Side-chain changes in an antibody Fv modelled against an EthD domain-containing protein

A tryptophan in a loop is the most distinctive residue of this site on the EthD domain-containing protein from Botryosphaeriaceae. The rest of the site is largely helical and mixes hydrophobic with charged side chains. All structures and outcomes here are computed rather than measured, and real binding may differ.

Target sequence: MAITSTILYPNTPGKKFDLEYYLNTHMSLTEKVWGPLGLTSWRVVEFKAGADGGPPPYRLKTETVWESREKLDAAVANEQTSTIFGDVANFTDEAWIGMLGEEVGRSQKS

Starting Fv: VH: EVQLVQSGAEVKKPGSSVKVSCKASGGFFNGVFISWVRQAPGQGLEWMGAILAFLNKINYAQKFQGRVTITADESTSTAYMELSSLRSEDTAVYYCARAYGLYAPMDYWGQGTLVTVSS VL: NFMLTQPHSVSESPGKTVTISCTRSSGSIDSNHVQWYQQRPGSAPTTVIYEDDKRASGVPDRFSGSIDSSSNSASLTISGLKTEDEADYYCQSGDDEEPVVIFGGGTKLTVL

This is the structural model for those sequences.
Amino acid sequence: MAITSTILYPNTPGKKFDLEYYLNTHMSLTEKVWGPLGLTSWRVVEFKAGADGGPPPYRLKTETVWESREKLDAAVANEQTSTIFGDVANFTDEAWIGMLGEEVGRSQKS
Amino acid sequence: EVQLVQSGAEVKKPGSSVKVSCKASGGFFNGVFISWVRQAPGQGLEWMGAILAFLNKINYAQKFQGRVTITADESTSTAYMELSSLRSEDTAVYYCARAYGLYAPMDYWGQGTLVTVSS
Amino acid sequence: NFMLTQPHSVSESPGKTVTISCTRSSGSIDSNHVQWYQQRPGSAPTTVIYEDDKRASGVPDRFSGSIDSSSNSASLTISGLKTEDEADYYCQSGDDEEPVVIFGGGTKLTVL
């Protein structure tokens, strides 16, 4: 059963987030370490506005898709994963929020 | 300025339970493992288990399986360790520590919580 | 799970060199990185060596770590011993077979 992980980064006024570092360094590191361990895809979305046109409550999300929960759990326990989690301080000083889920629907376009 | 602040010392009777808290501040909570390590008087360090809160992934040392419960509350950045069926040999200082991976170096430690089990 | 065996105590004079061993009982010492912690009386441990041979921030270069695959052991070496180095030292590694953390039994270093 494929598992999706979603990471949300807060958009706290006055706090900084190094998006260039995140995309060019952090996600490259993530792919290198987790790609062989069951990570099948990822995507990053930068939020530009809330639904009311004001600042969004989160600045960025990253979705990762995994072959299975077992693969995700093993990847998190892998010794090299500490390089991923240890890298977070290089682009943000704010706590992120994580959720696990399973895809329960998508559109089929042709 | 990462800090881990633990709850205060406790005196417990044999057969009871204790729940120690570990509040993180000044750093990340969801992307780190919080380990629990105890040290009996004059003895070495003994790893009890760890939690990665964002995945609710918990690892226990086999010795403590069935007696220890490790939990986390992401909204308060607080981890908890509950040890049940206390015995006199459970008298120890209980530390929490954080690491960026299960086997990674524990780079910040709490101040320790003395739990004394006596009748 | 495996054990990490350390000498119970070691002692040496100021200015000299001491080596503290950490021997893994089963499986290979090379399968996981070894960390070393220093603990002074009344204090929580602090990291001195991580990933076998890397010094933690602020740790003097007279502290070094090494791995000896043939003896299935790790070593912490402290040269130019100072009285402030007197402490308990612990090695730590992980167990691939069951994802758990293992500490060595600890070594009391006395600087005479």

Binder residues are marked HC (heavy chain) or LC (light chain) and numbered sequentially along each chain, not by an antibody scheme. Unmarked residues belong to the target. At the start, CDR-H1 lies against the loop bearing Trp96, CDR-H2 meets strand residues and the helical stretch from Arg69 to Val76, CDR-H3 reaches from Glu79 to Gly86, and CDR-L1 touches Glu79. Each mutant is made from, and compared with, the best design so far, called the incumbent.

(1) It would seem that HC Phe28→Asn leaves predicted affinity for the target higher. In CDR-H1, the phenylalanine lies across Val88, Ala89 and the stretch from Thr92 to Ala95, whereas the asparagine rests only on Ala95 and Trp96. The narrower footprint does not itself explain the gain, but a small polar side chain may suit the surroundings of the acidic Asp93 and Glu94 better than an aromatic ring. The change is carried forward.

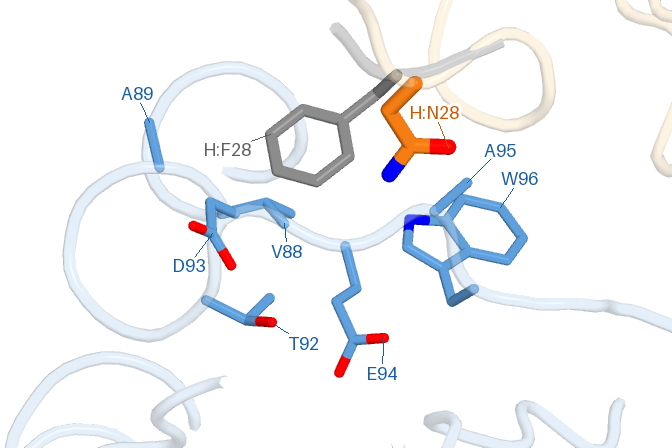
HC Phe28→Asn beside target Val88, Ala89 and Thr92 to Trp96, with the old side chain gray, the new one orange and target residues blue. These views use one predicted model apiece and draw its polar contacts as dashes; a bond that most other predictions lack is treated as absent in the text.

(2) In the modelled complex, the HC Gly31→Tyr mutant binds less favorably than the incumbent. This CDR-H1 glycine only grazes Phe85 and Trp96, and the tyrosine cannot be placed reliably. The space beside the target's rings may be too small for another ring, though no dependable structure confirms this. Glycine stays.

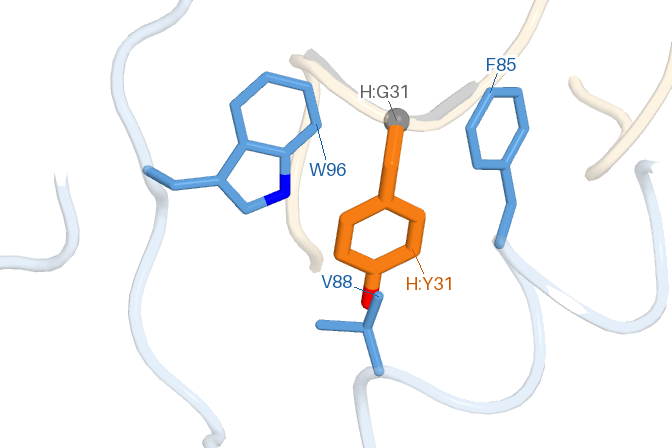
HC Gly31→Tyr with target Phe85, Val88 and Trp96.

(3) The complex bearing HC Asn30→Asp is predicted to be about as tight as the incumbent's. The CDR-H1 asparagine lies against Trp96 and hydrogen-bonds to its backbone. Aspartate keeps the packing but bonds to the backbone of Gly98 instead, so similarly sized side chains appear to trade one bond for another. The change is not kept.

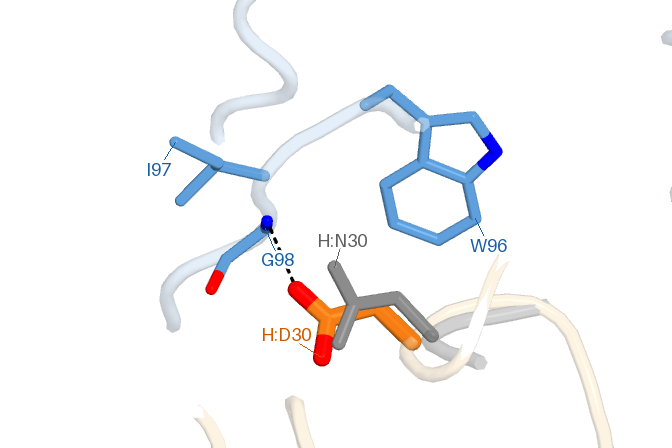
HC Asn30→Asp with target Trp96, Ile97 and Gly98.

(4) Put simply, LC His33→Lys is expected to leave the binder sticking much as before. Both residues contact Glu79 from CDR-L1 and bond to it through their own backbone. Lysine lacks the histidine's additional hydrogen bond and forms no salt bridge despite its charge, which suggests that the shared contacts matter more than the choice between these side chains. Histidine is retained.

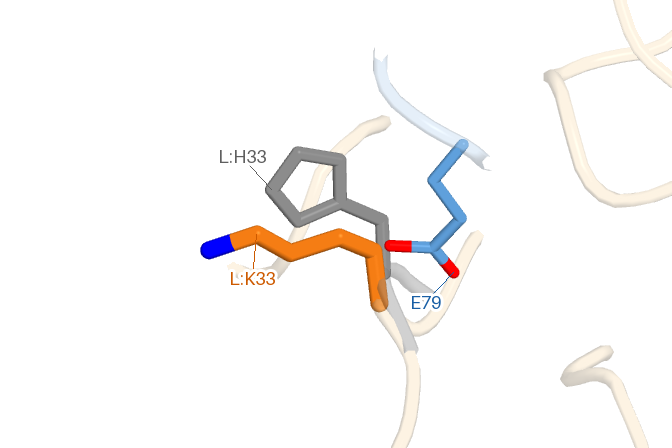
LC His33→Lys with target Glu79.

(5) Following HC Gly31→Val, the binder is predicted to bind more strongly. Where glycine hardly reaches the target, valine nestles against Phe85, Val88 and Trp96, although HC Asn28 loses its contact with Trp96. A compact, branched hydrophobic group plausibly fills a hollow that glycine leaves empty and tyrosine would overfill. This mutant becomes the incumbent.

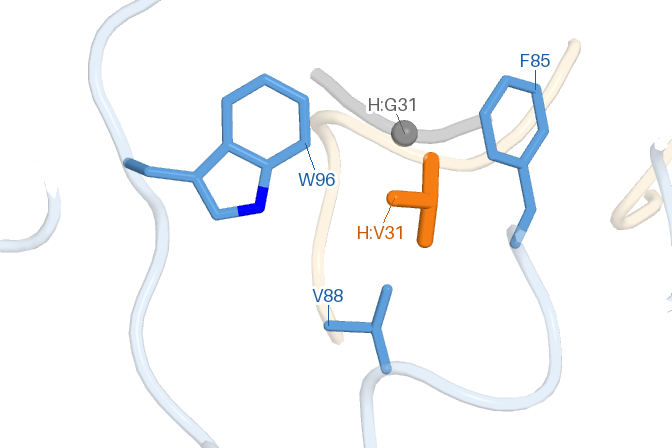
HC Gly31→Val with target Phe85, Val88 and Trp96.

(6) For HC Val31→Ala, the computed verdict is destabilizing for binding. Alanine gives up Val88 and only brushes Phe85 and Trp96. HC Asn28 gains a contact with Ala95, but this apparently cannot replace the hydrophobic surface that valine's two methyl groups cover. Valine stays.

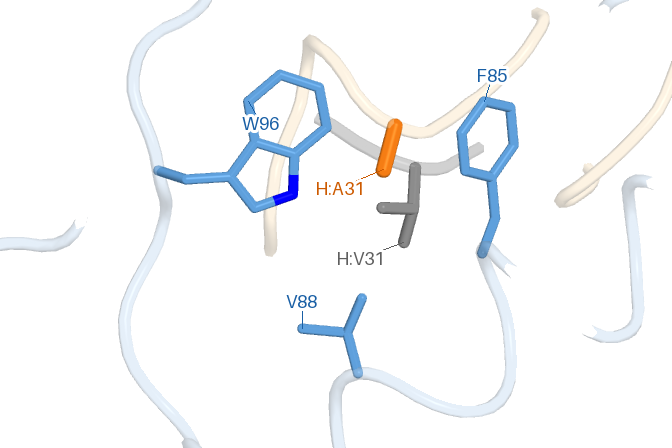
HC Val31→Ala with target Phe85, Val88 and Trp96.

(7) HC Asn30→Met appears to leave predicted affinity far lower. Asparagine sits against Ala95 and Trp96 and bonds to the Trp96 backbone, while the methionine mutant yields no trustworthy arrangement. Methionine is longer and has no side-chain hydrogen-bond donor, so poor fit and loss of a polar anchor are both possible causes. The incumbent stands.

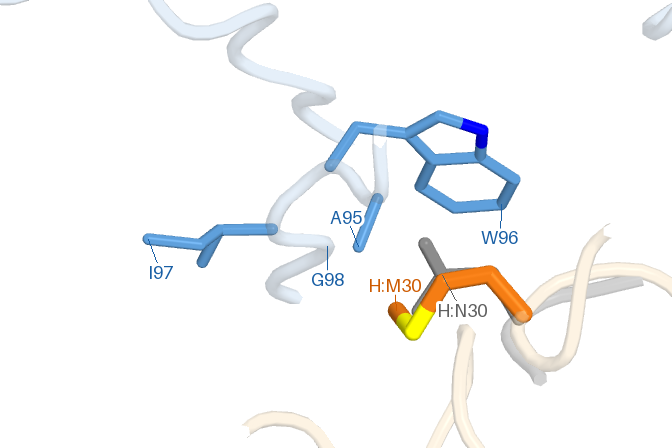
HC Asn30→Met with target Ala95, Trp96, Ile97 and Gly98.

(8) As modelled, the HC Tyr103→Thr mutant binds more favorably than the incumbent. The CDR-H3 tyrosine leans on Glu79, which threonine scarcely reaches. Meanwhile, LC Asp96 gains contact with Asn78 and a hydrogen bond to the Glu79 backbone. Removing the bulky ring may let the target settle closer to the light chain, making the benefit indirect. The change is carried forward.

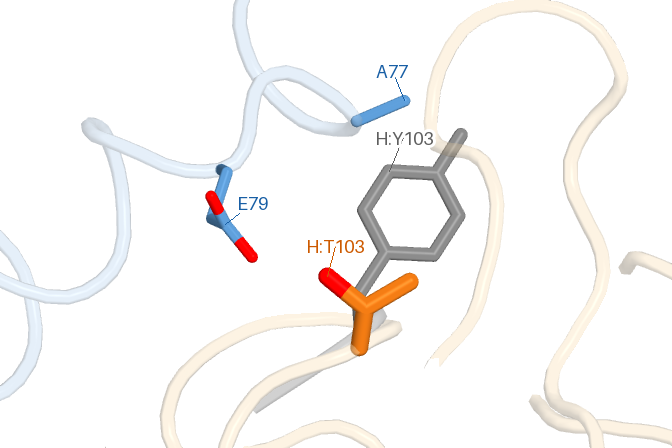
HC Tyr103→Thr with target Ala77 and Glu79.

(9) The complex bearing HC Tyr100→Asn is predicted to be far looser than the incumbent's. This CDR-H3 tyrosine covers the helical residues Ser82, Phe85 and Gly86. Asparagine keeps Ser82 and Gly86 but loses Phe85, and a new contact between HC Phe33 and Phe85 does not make up for it. A broad ring probably suits both the aromatic neighbor and the flat surface that a glycine leaves on a helix. Tyrosine is retained.

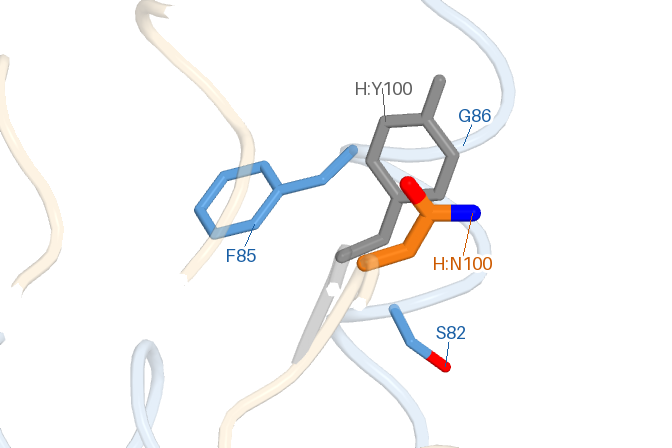
HC Tyr100→Asn with target Ser82, Phe85 and Gly86.

(10) In short, HC Val31→Ala, now made alongside HC Thr103, is expected to make the binder stick less tightly. Valine's packing against Phe85, Val88 and Trp96 again dwindles to a faint touch on the aromatic residues, and HC Asn28 again picks up Ala95. The preference for valine thus seems to hold with either tyrosine or threonine at HC 103. The incumbent is unchanged.

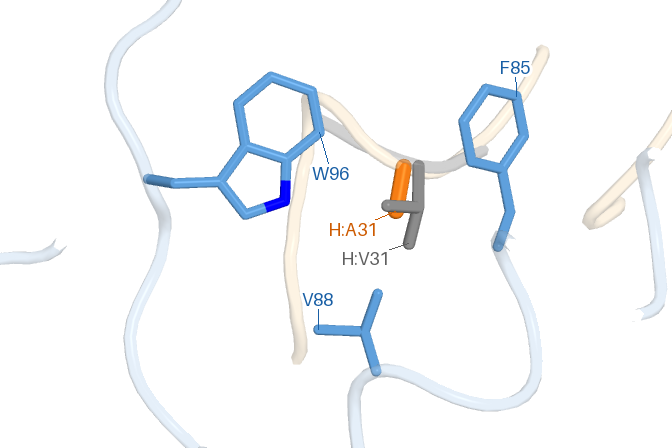
HC Val31→Ala beside target Phe85, Val88 and Trp96.

(11) Following HC Lys57→Ser, predicted binding is far stronger. The CDR-H2 lysine rests against Asp73 without forming a salt bridge, whereas serine hydrogen-bonds to it. Other contacts shift too: the HC Asn56 backbone bonds to Arg69, HC Phe54 reaches Phe85, and HC Asn28 meets Ala95. In exchange, HC Asn28 loses a bond to the Glu94 backbone and HC Leu55 leaves Val76. The short hydroxyl side chain may let the loop seat better on the helix, and removing a positive charge near Arg69 may also help. This mutant becomes the incumbent.

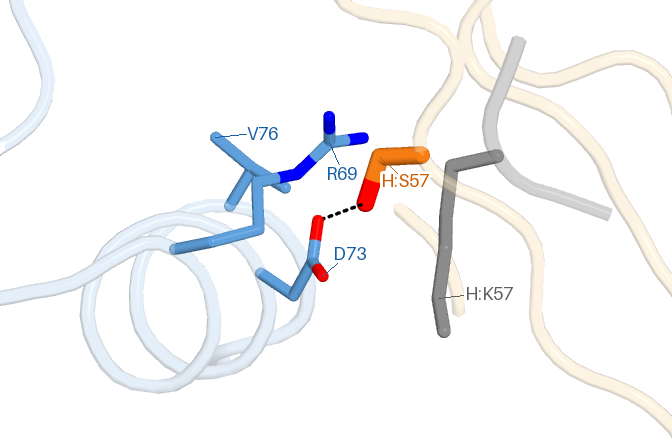
HC Lys57→Ser with target Arg69, Asp73 and Val76.

(12) For HC Asn59→Val, the computed verdict is roughly neutral for binding. The CDR-H2 asparagine only skims Ala77, and valine makes no persistent contact with the target. The position seems too peripheral for either residue to contribute much. The change is not kept.

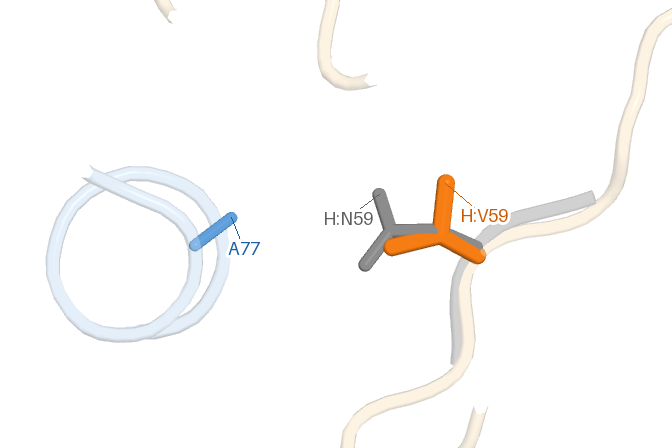
HC Asn59→Val with target Ala77.

(13) It would seem that HC Asn30→Lys leaves predicted affinity far lower. Lysine still lies against Trp96 and bonds to its backbone, but it loses Ala95. HC Asn28 also parts from Ala95, and HC Phe54 from Phe85. A hydrogen bond alone therefore appears insufficient. Since aspartate is tolerated and methionine is not, the likely requirement is a short polar side chain that leaves the surrounding packing intact. Asparagine stays.

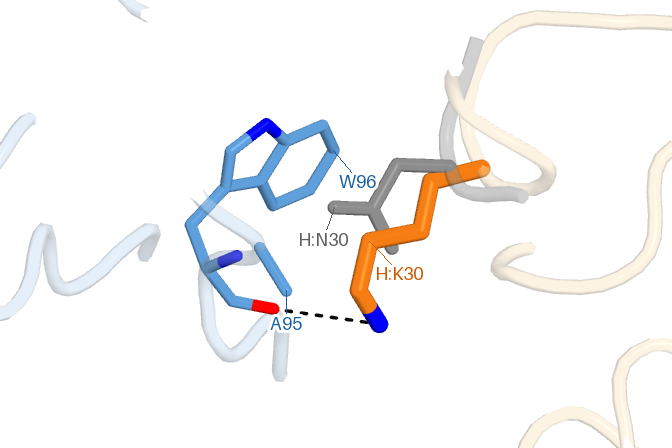
HC Asn30→Lys with target Ala95 and Trp96.

(14) In the modelled complex, the LC Asp96→Arg mutant binds about as favorably as the incumbent. The CDR-L3 aspartate touches Asn78 and Glu79 and bonds to the Glu79 backbone. Arginine holds no lasting contact, and LC Pro99 loses Ala77. The contacts do not explain why these losses cost so little, and the result cautions against crediting LC Asp96 with the gain in mutant 8. Aspartate is retained.

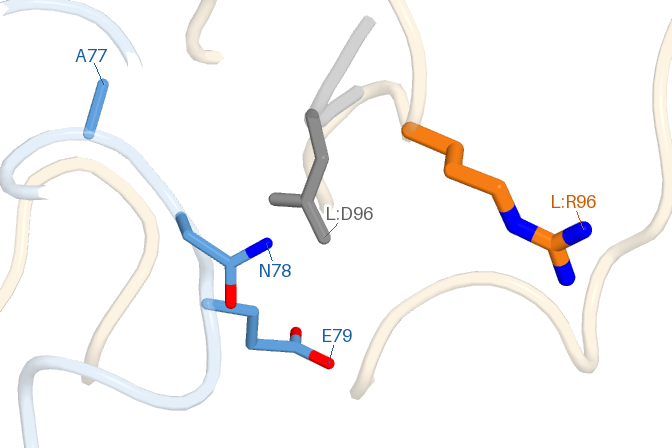
LC Asp96→Arg with target Ala77, Asn78 and Glu79.

The best design overall is mutant 11, which carries HC Phe28→Asn/Gly31→Val/Lys57→Ser/Tyr103→Thr and an unchanged light chain. It is predicted to bind far better than the starting Fv, and its interface is modelled with confidence.

Final Fv: VH: EVQLVQSGAEVKKPGSSVKVSCKASGGNFNVVFISWVRQAPGQGLEWMGAILAFLNSINYAQKFQGRVTITADESTSTAYMELSSLRSEDTAVYYCARAYGLTAPMDYWGQGTLVTVSS VL: NFMLTQPHSVSESPGKTVTISCTRSSGSIDSNHVQWYQQRPGSAPTTVIYEDDKRASGVPDRFSGSIDSSSNSASLTISGLKTEDEADYYCQSGDDEEPVVIFGGGTKLTVL

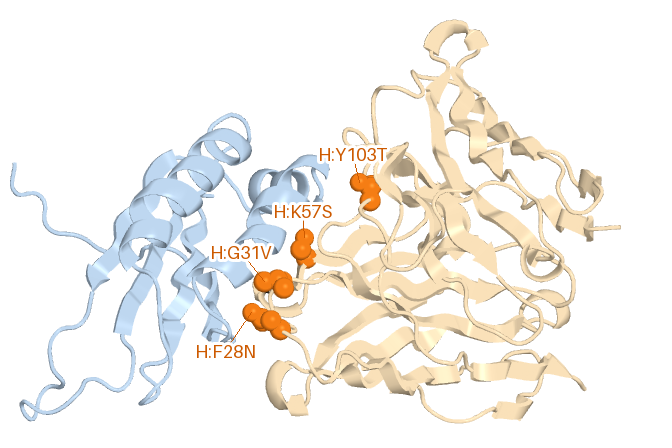
The whole final complex, with the target pale blue, the binder pale orange and the side chains that differ from the start as orange spheres.

The predictions favor a binder that covers the hydrophobic surface around Phe85, Val88 and Trp96 with well-sized side chains: a compact, branched valine at HC 31 and an aromatic ring at HC 100. They favor short polar residues nearby, with asparagine at HC 28 and asparagine or aspartate at HC 30 to bond with the target backbone. Serine is preferred at HC 57, opposite Asp73, and threonine over tyrosine at HC 103. HC Phe33, HC Leu52, HC Phe54 and HC Leu55 supply further hydrophobic packing, although no mutant tests them. HC 59, LC 33 and LC 96 each tolerate the one replacement tried.

The predictions disfavor long side chains at HC 30, too little or too much bulk at HC 31, loss of the ring at HC 100, and the original aromatic rings at HC 28 and HC 103. They also give no reason to place lysine opposite Asp73 or Glu79 for its charge alone, since fit appears to matter more at this site.